# A nanobody against the helical face of a Gcp-like domain

How do you cover an exposed patch of greasy side chains without stranding the polar groups around it? That is the problem posed by this Gcp-like domain-containing protein from Candidatus Gottesmanbacteria, whose helices present leucines, isoleucines and aromatic rings beside lysine-bearing loops.

Target: MNCKLYFDSSDSFNIIVRLYKQDKLLVEKTKLQKFTSQALLPLINQVCQTAKIKITHISAVEFNTGPGSYTGLKVGAAIANTLGWFLKIPVNGKINIPIEPVYQ

Starting nanobody: QVQLVETGGGLVQPGGSLKLSCAASGSIISFFASGWYRQAPGKQRELVATMISDDSKNSEDSVKGRFTISRDNAKNTVYLQMNSLKPEDTAVYYCNAVLEEDPGVEYWGQGTQVTVSS

The predicted pose of the binder on its target:
């Protein structure tokens, strides 16, 4: 089943998470707050809960690699790459290759 | 400070079983992802089994059907049940984890020796 997680934590004050199933947007949540290292994963979990899809059923991850906020991009890359490695799924179209964000 | 400690290694005969434990200590802990790796003498560290926050389990082909990862969130502990052990499973076994509270950091244990020999 094609289930894609997209997120954008490149902006210091706007976090976007989307879940697509078979290329159709199922759920989008946005959080307007100053980014912290603890903000992104709870929003991802909320999107998965709203869609009634377990995070383990995600078949691909895409995330905004910047340029943008250092903290947001670092945490976003860490979460995306962790999902890619542990679930054996592509991140921004690449499998088993850590994606490096563009900070500045 | 979070520390991961592996226990349950030892000497076992071929065909035997062991259950490894990886306990996290320190502050309040929520696992996002966890895994078991092993390193035999003269070889590179290799992935054995992985698990993410909602019970997804994956095992590598060399141990598929024999090793099972699991966890007990109330005890902040990850397990590796190893059955039908073979001499080629002899290695130091390491656990690692990524925590929900700090997903930018990967924690590693110190390892526990497993030896499968007659």

Every structure and binding outcome here comes from computation, not experiment. Numbering runs sequentially along each chain rather than following an antibody scheme. Each candidate is built on and compared with the reference, meaning the best design so far.

## The CDR loops against the target's helices

Per the model, the first candidate, F to T at position 32, probably impairs recognition of the target. In CDR1, F32 lies against target L41, I79, T82 and L83. Threonine is probably too short and polar to cover that patch, and the variant has no reliable pose.

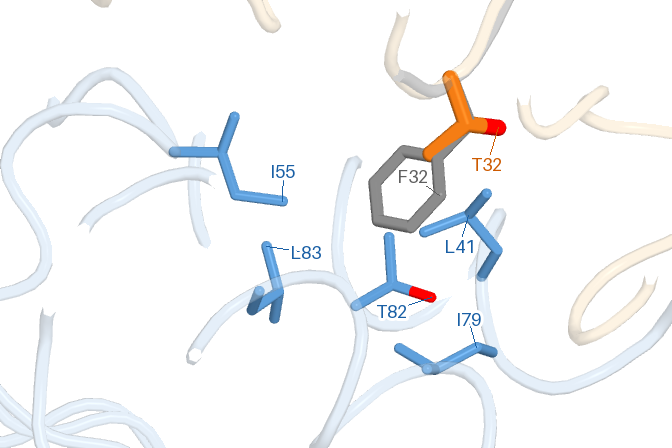
F to T at position 32, overlaid on the reference pose, with the old side chain gray, the new one orange, and target L41, I55, I79, T82 and L83 blue. These views use one predicted model apiece and draw its polar contacts as dashes; the description keeps to bonds found in a majority of the models.

The way I see it, combining S to K at position 34, S to V at position 56 and E to M at position 100 is a predicted loss for binding. Originally, S34 grazes target F86, S56 meets target T56, and E100 rests on target L41. The candidate cannot be placed confidently, and no single substitution can be blamed.

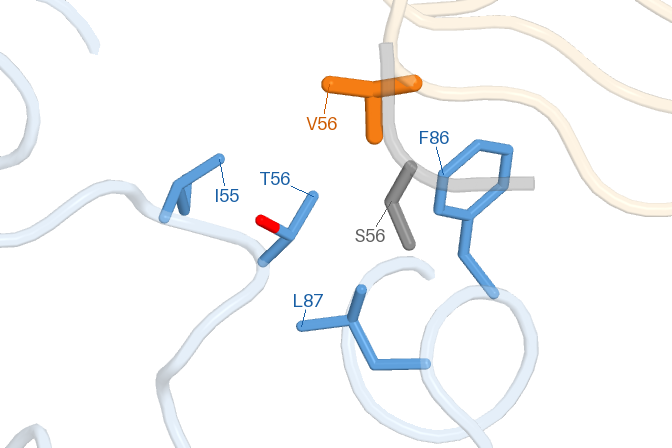
S to V at position 56, with target I55, T56, F86 and L87.

As a result of F to I at position 32, predicted affinity decreases. Isoleucine keeps the nonpolar character, yet no dependable pose emerges. I infer that the patch around target L41 and I79 needs the ring's reach or flat shape too.

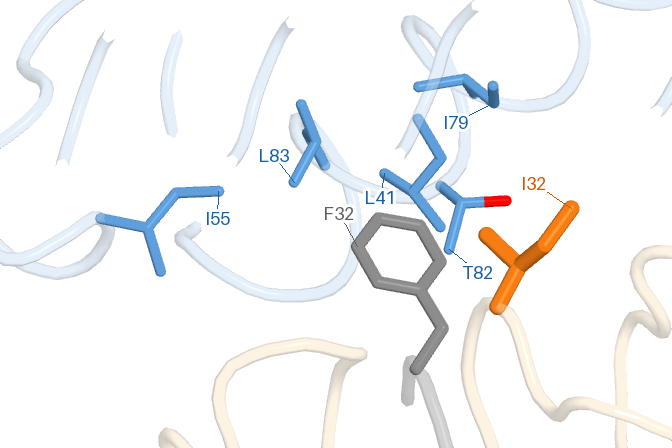
F to I at position 32, with target L41, I55, I79, T82 and L83.

The next candidate, F to Q at position 32, is classified as affinity-reducing in the model. Its placement is uncertain, but an amide would plausibly pay to shed water among the mostly nonpolar target residues that F32 covers.

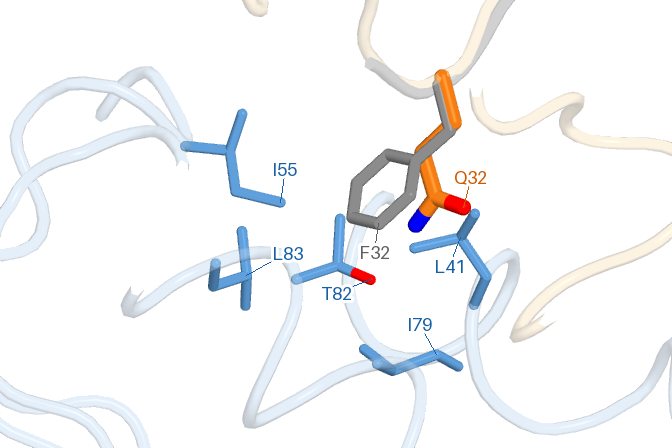
F to Q at position 32, overlaid on the reference pose near target L41, I79, T82 and L83.

For P to K at position 103, the computed verdict is detrimental. This CDR3 proline rests on target I79, whereas the lysine variant finds no convincing pose. A charge may be unwelcome beside that hydrocarbon.

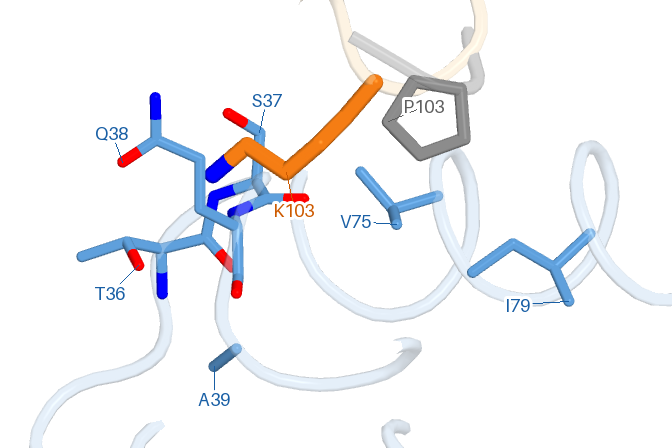
P to K at position 103, overlaid on the reference pose near target S37, V75 and I79.

Together, F to L at position 32, S to N at position 56 and P to S at position 103 render the modelled binder less sticky. They disturb contacts with the target's L41 patch, T56 and I79 at once. Without a trustworthy pose, I can't separate their effects.

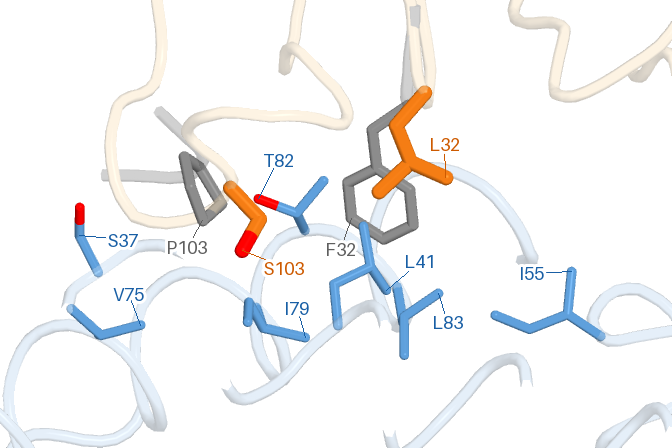
F to L at position 32 and P to S at position 103, with target L41, V75, I79, T82 and L83.

Per the model, F to Y at position 32, G to D at position 35 and D to L at position 54 probably impair recognition together. Binder G35 only brushes target F86, and binder D54 has no steady partner. The new hydroxyl or carboxylate could be awkward to bury, but the pose is unresolved and tyrosine is not tested alone.

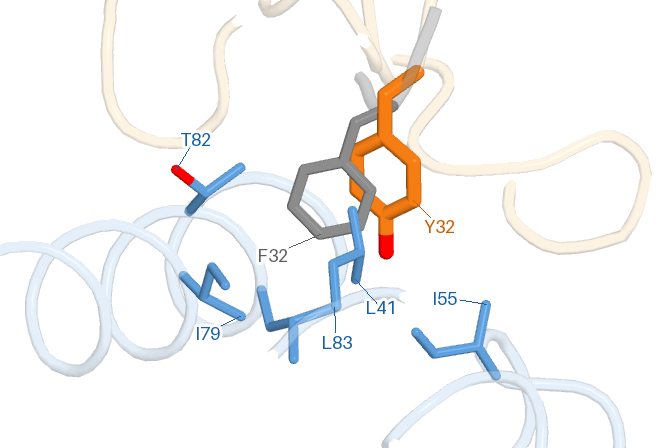
F to Y at position 32, overlaid on the reference pose near target L41, I79, T82 and L83.

I read I to L at position 52 as a predicted loss for binding. In CDR2, I52 sits against target F86 and L87. Merely moving a methyl branch leaves no reliable pose, which the contacts don't explain.

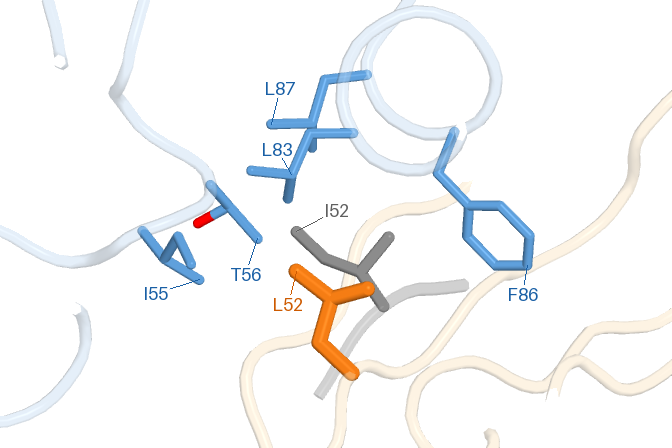
I to L at position 52, with target I55, T56, L83, F86 and L87.

## CDR3 and CDR1 along the I79 to W85 stretch

As a result of E to Q at position 106, predicted affinity increases sharply. E106 has no steady contact, but Q106 lies against target W85. A neutral amide is probably easier than a carboxylate to shelter beside an indole ring. Elsewhere, binder Y37 gains packing with target W85, binder L47 with target K88, and binder D54 with target I55, while binder I52 leaves target F86. This becomes the reference.

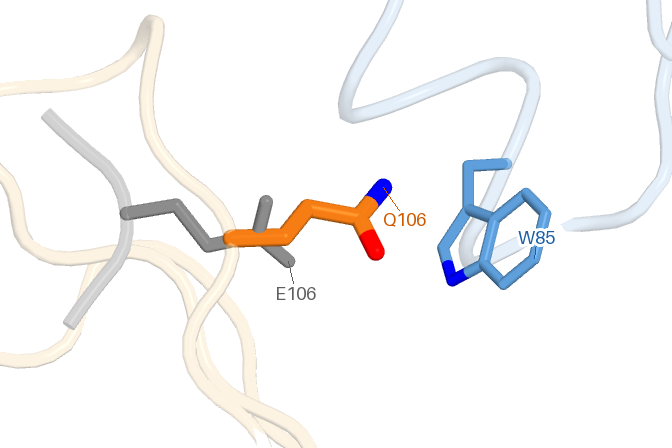
E to Q at position 106, beside target W85.

The model classes F to H at position 32 as strongly affinity-reducing. Histidine offers a flat ring, but a smaller, more polar one, and the pose becomes uncertain. Aromaticity alone seems insufficient for the patch around target L41 and L83.

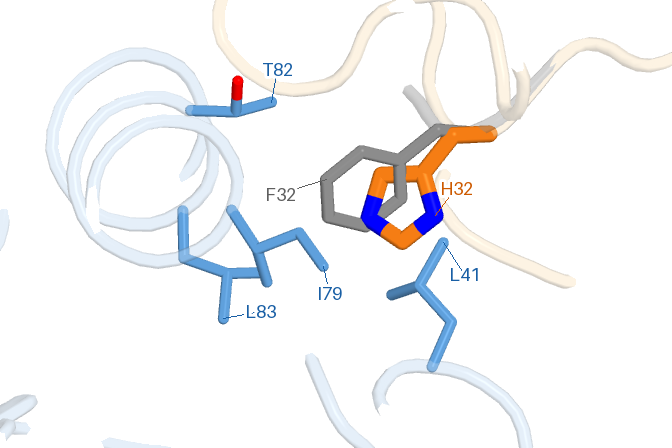
F to H at position 32, overlaid on the reference pose near target L41, I79, T82 and L83.

For P to L at position 103, the computed verdict is beneficial. In the current reference, proline touches target A78 and I79, and its backbone hydrogen-bonds to target T82. Leucine keeps only I79, so the contacts don't account for the gain. An uncharged, greasy side chain may simply suit I79, which would also fit the lysine result. Leucine is carried forward.

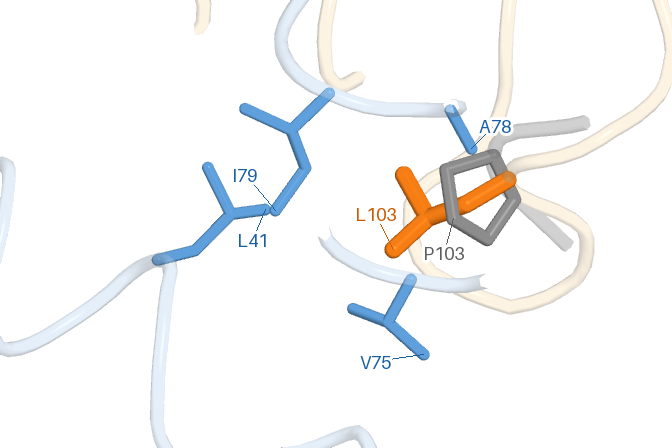
P to L at position 103, with target L41, V75, A78 and I79.

## CDR2 and its neighbors around target I55 and F86

Combining S to T at position 34, I to V at position 52 and S to F at position 53 makes the binder much less sticky in the model. T34 still just skims target F86. F53 reaches target N45 and I55, where serine has no steady contact, but V52 keeps only target I55 and loses L87. Binder T50 also loses its hydrogen bond to the target F86 backbone, and binder W108 leaves target W85. Those losses may outweigh the ring's new contacts.

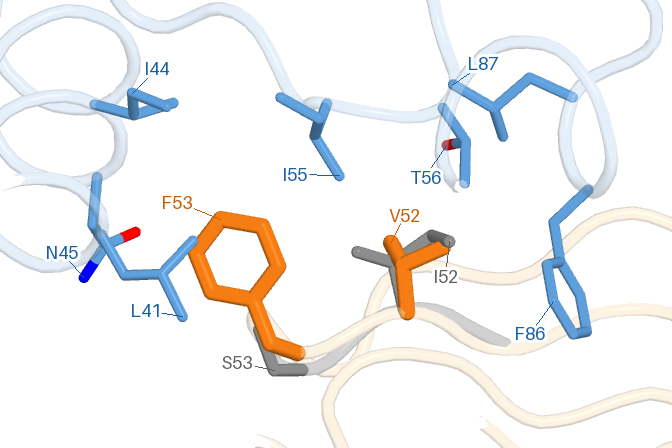
I to V at position 52 and S to F at position 53, with target L41, I44, N45, I55 and L87.

Per the model, I to L at position 52 on the current reference probably leaves recognition intact. Leucine retains target I55 and L87 and adds T56, without a clear benefit, so the reference stays. The same substitution fares worse on the starting design, suggesting that its effect depends on the surrounding interface.

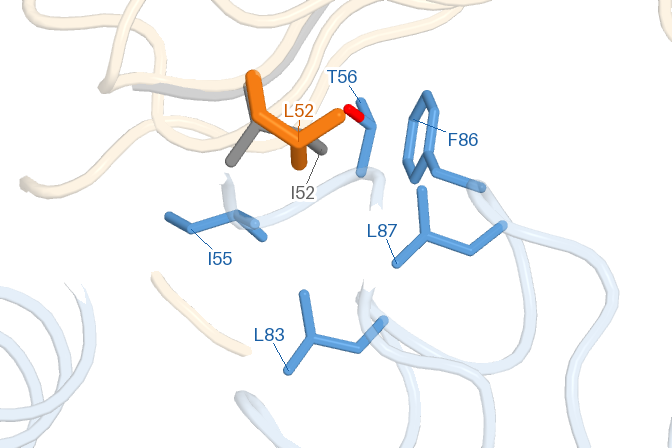
I to L at position 52, with target I55, T56, L83, F86 and L87.

The way I see it, S to F at position 53 alone is a predicted loss for binding. The ring gains target L41, I44 and N45, but binder S56 loses its hydrogen bond to target T56. Perhaps this loop cannot accommodate the ring while keeping its polar attachments.

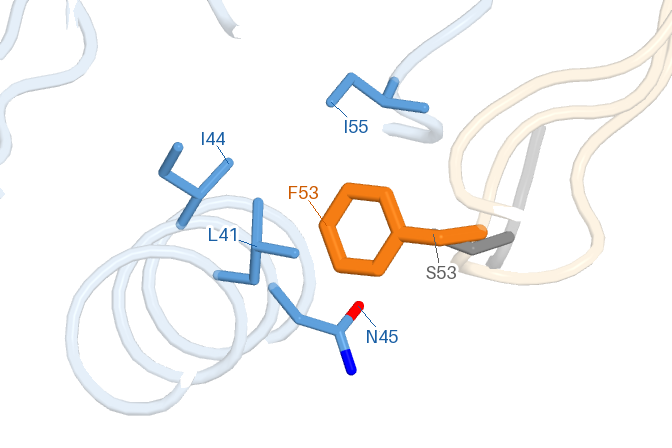
S to F at position 53, with target L41, I44, N45 and I55.

With T to I at position 50, I to V at position 52 and D to F at position 54, predicted affinity decreases steeply. I50 touches target F86 and L87 but cannot make threonine's hydrogen bond to the F86 backbone. V52 trades target L87 for T56. F54 turns to target L41 and N45, giving up aspartate's packing and backbone hydrogen bond with target I55. Binder S56 also leaves target K54 and T56, and binder E60 loses its salt bridge to target K88. The added grease apparently doesn't repay these losses.

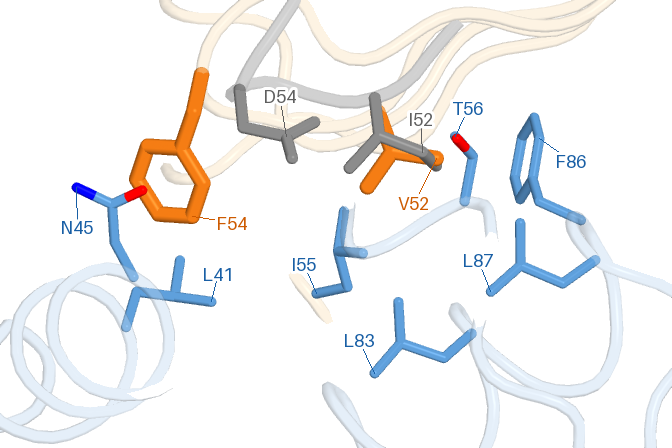
I to V at position 52 and D to F at position 54, with target L41, N45, I55, T56 and L87.

The candidate with I to V at position 52, S to F at position 53 and S to P at position 56 is classified as affinity-enhancing by the model. V52 holds target I55 and L87, while F53 spans target L41, I44, N45 and I55. P56 gives up serine's hydrogen bonds and contact with target K54, only brushing target T56. Binder D55 takes over from D54 in packing on target I55 and bonding to its backbone, and also touches target K54. The salt bridge from binder E60 to target K88 disappears.

Since F53 is unfavorable both alone and with V52 and T34, I suspect proline shapes the loop to accommodate it, though proline is never tested alone. All three substitutions enter the reference.

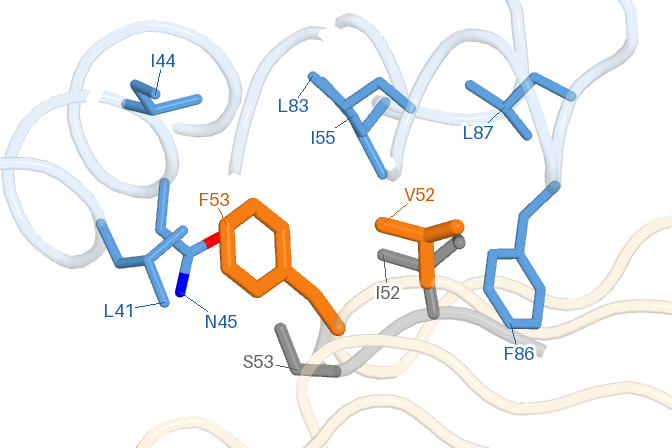
I to V at position 52 and S to F at position 53, with target L41, I44, N45, I55 and L87.

For S to T at position 34, the computed verdict is inconsequential. Both side chains only graze target F86, so the extra methyl seems to have little to do. The reference keeps serine.

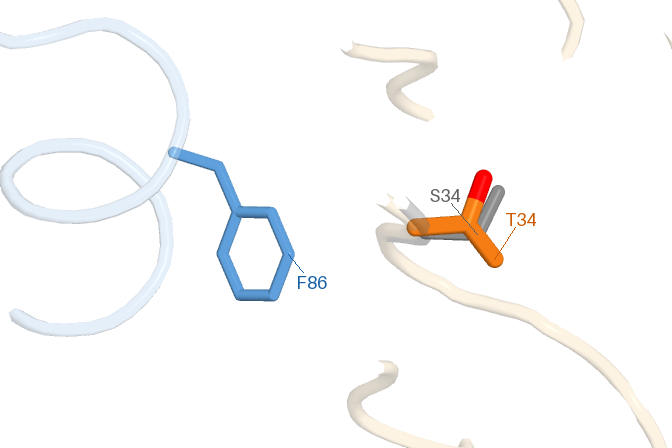
S to T at position 34, beside target F86.

Together, A to G at position 33, F to S at position 53 and D to E at position 55 leave the binder far less sticky, as modelled. G33 retains little of alanine's contact with target F86, and S53 merely skims target N45 and I55. E55 still touches target K54, I55 and T56 but loses the hydrogen bond to the I55 backbone. Binder T50 gains packing with target F86 and binder N96 bonds to target W85, evidently without compensating. Any of the three substitutions could contribute.

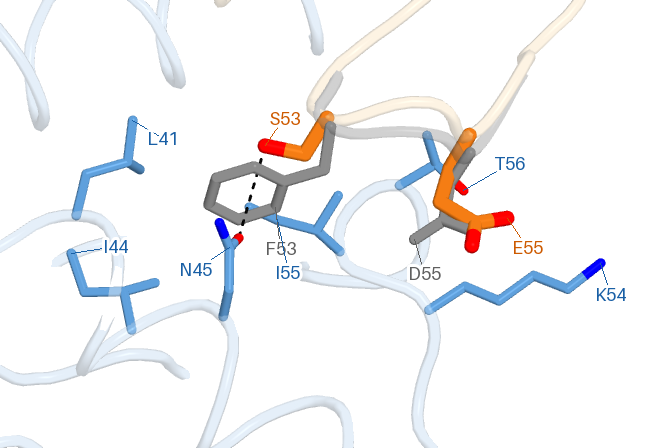
D to E at position 55 and F to S at position 53, with target L41, I44, N45, K54, I55 and T56.

## What the whole site asks for

The best design carries V52, F53, P56, L103 and Q106. Its modelled interface is confident, and it is predicted to bind far better than the start.

Final nanobody: QVQLVETGGGLVQPGGSLKLSCAASGSIISFFASGWYRQAPGKQRELVATMVFDDPKNSEDSVKGRFTISRDNAKNTVYLQMNSLKPEDTAVYYCNAVLEEDLGVQYWGQGTQVTVSS

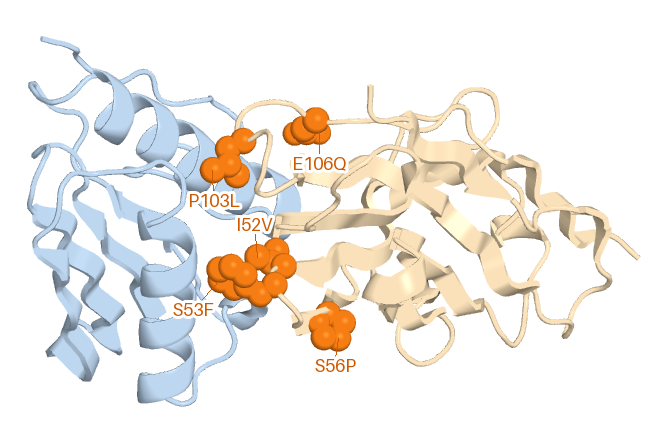
The final complex, with the target pale blue, the binder pale orange, and side chains that differ from the start as orange spheres.

The predictions favor phenylalanine at binder position 32, covering target L41, I79, T82 and L83, and leucine at 103 against target L41 and I79. They favor neutral glutamine at 106, which packs on and hydrogen-bonds to target W85, alongside binder Y37 and W108. Binder A33, N96 and V98 surround target F86.

In CDR2, they favor an aliphatic residue at 52 touching target I55 and L87, with F53 as part of the V52, F53 and P56 combination. Binder T50 and D55 supply hydrogen bonds to the target backbone at F86 and I55.

The predictions argue against smaller or more polar residues at 32, lysine at 103, glutamate at 106, and added hydrophobic bulk that costs the backbone hydrogen bonds.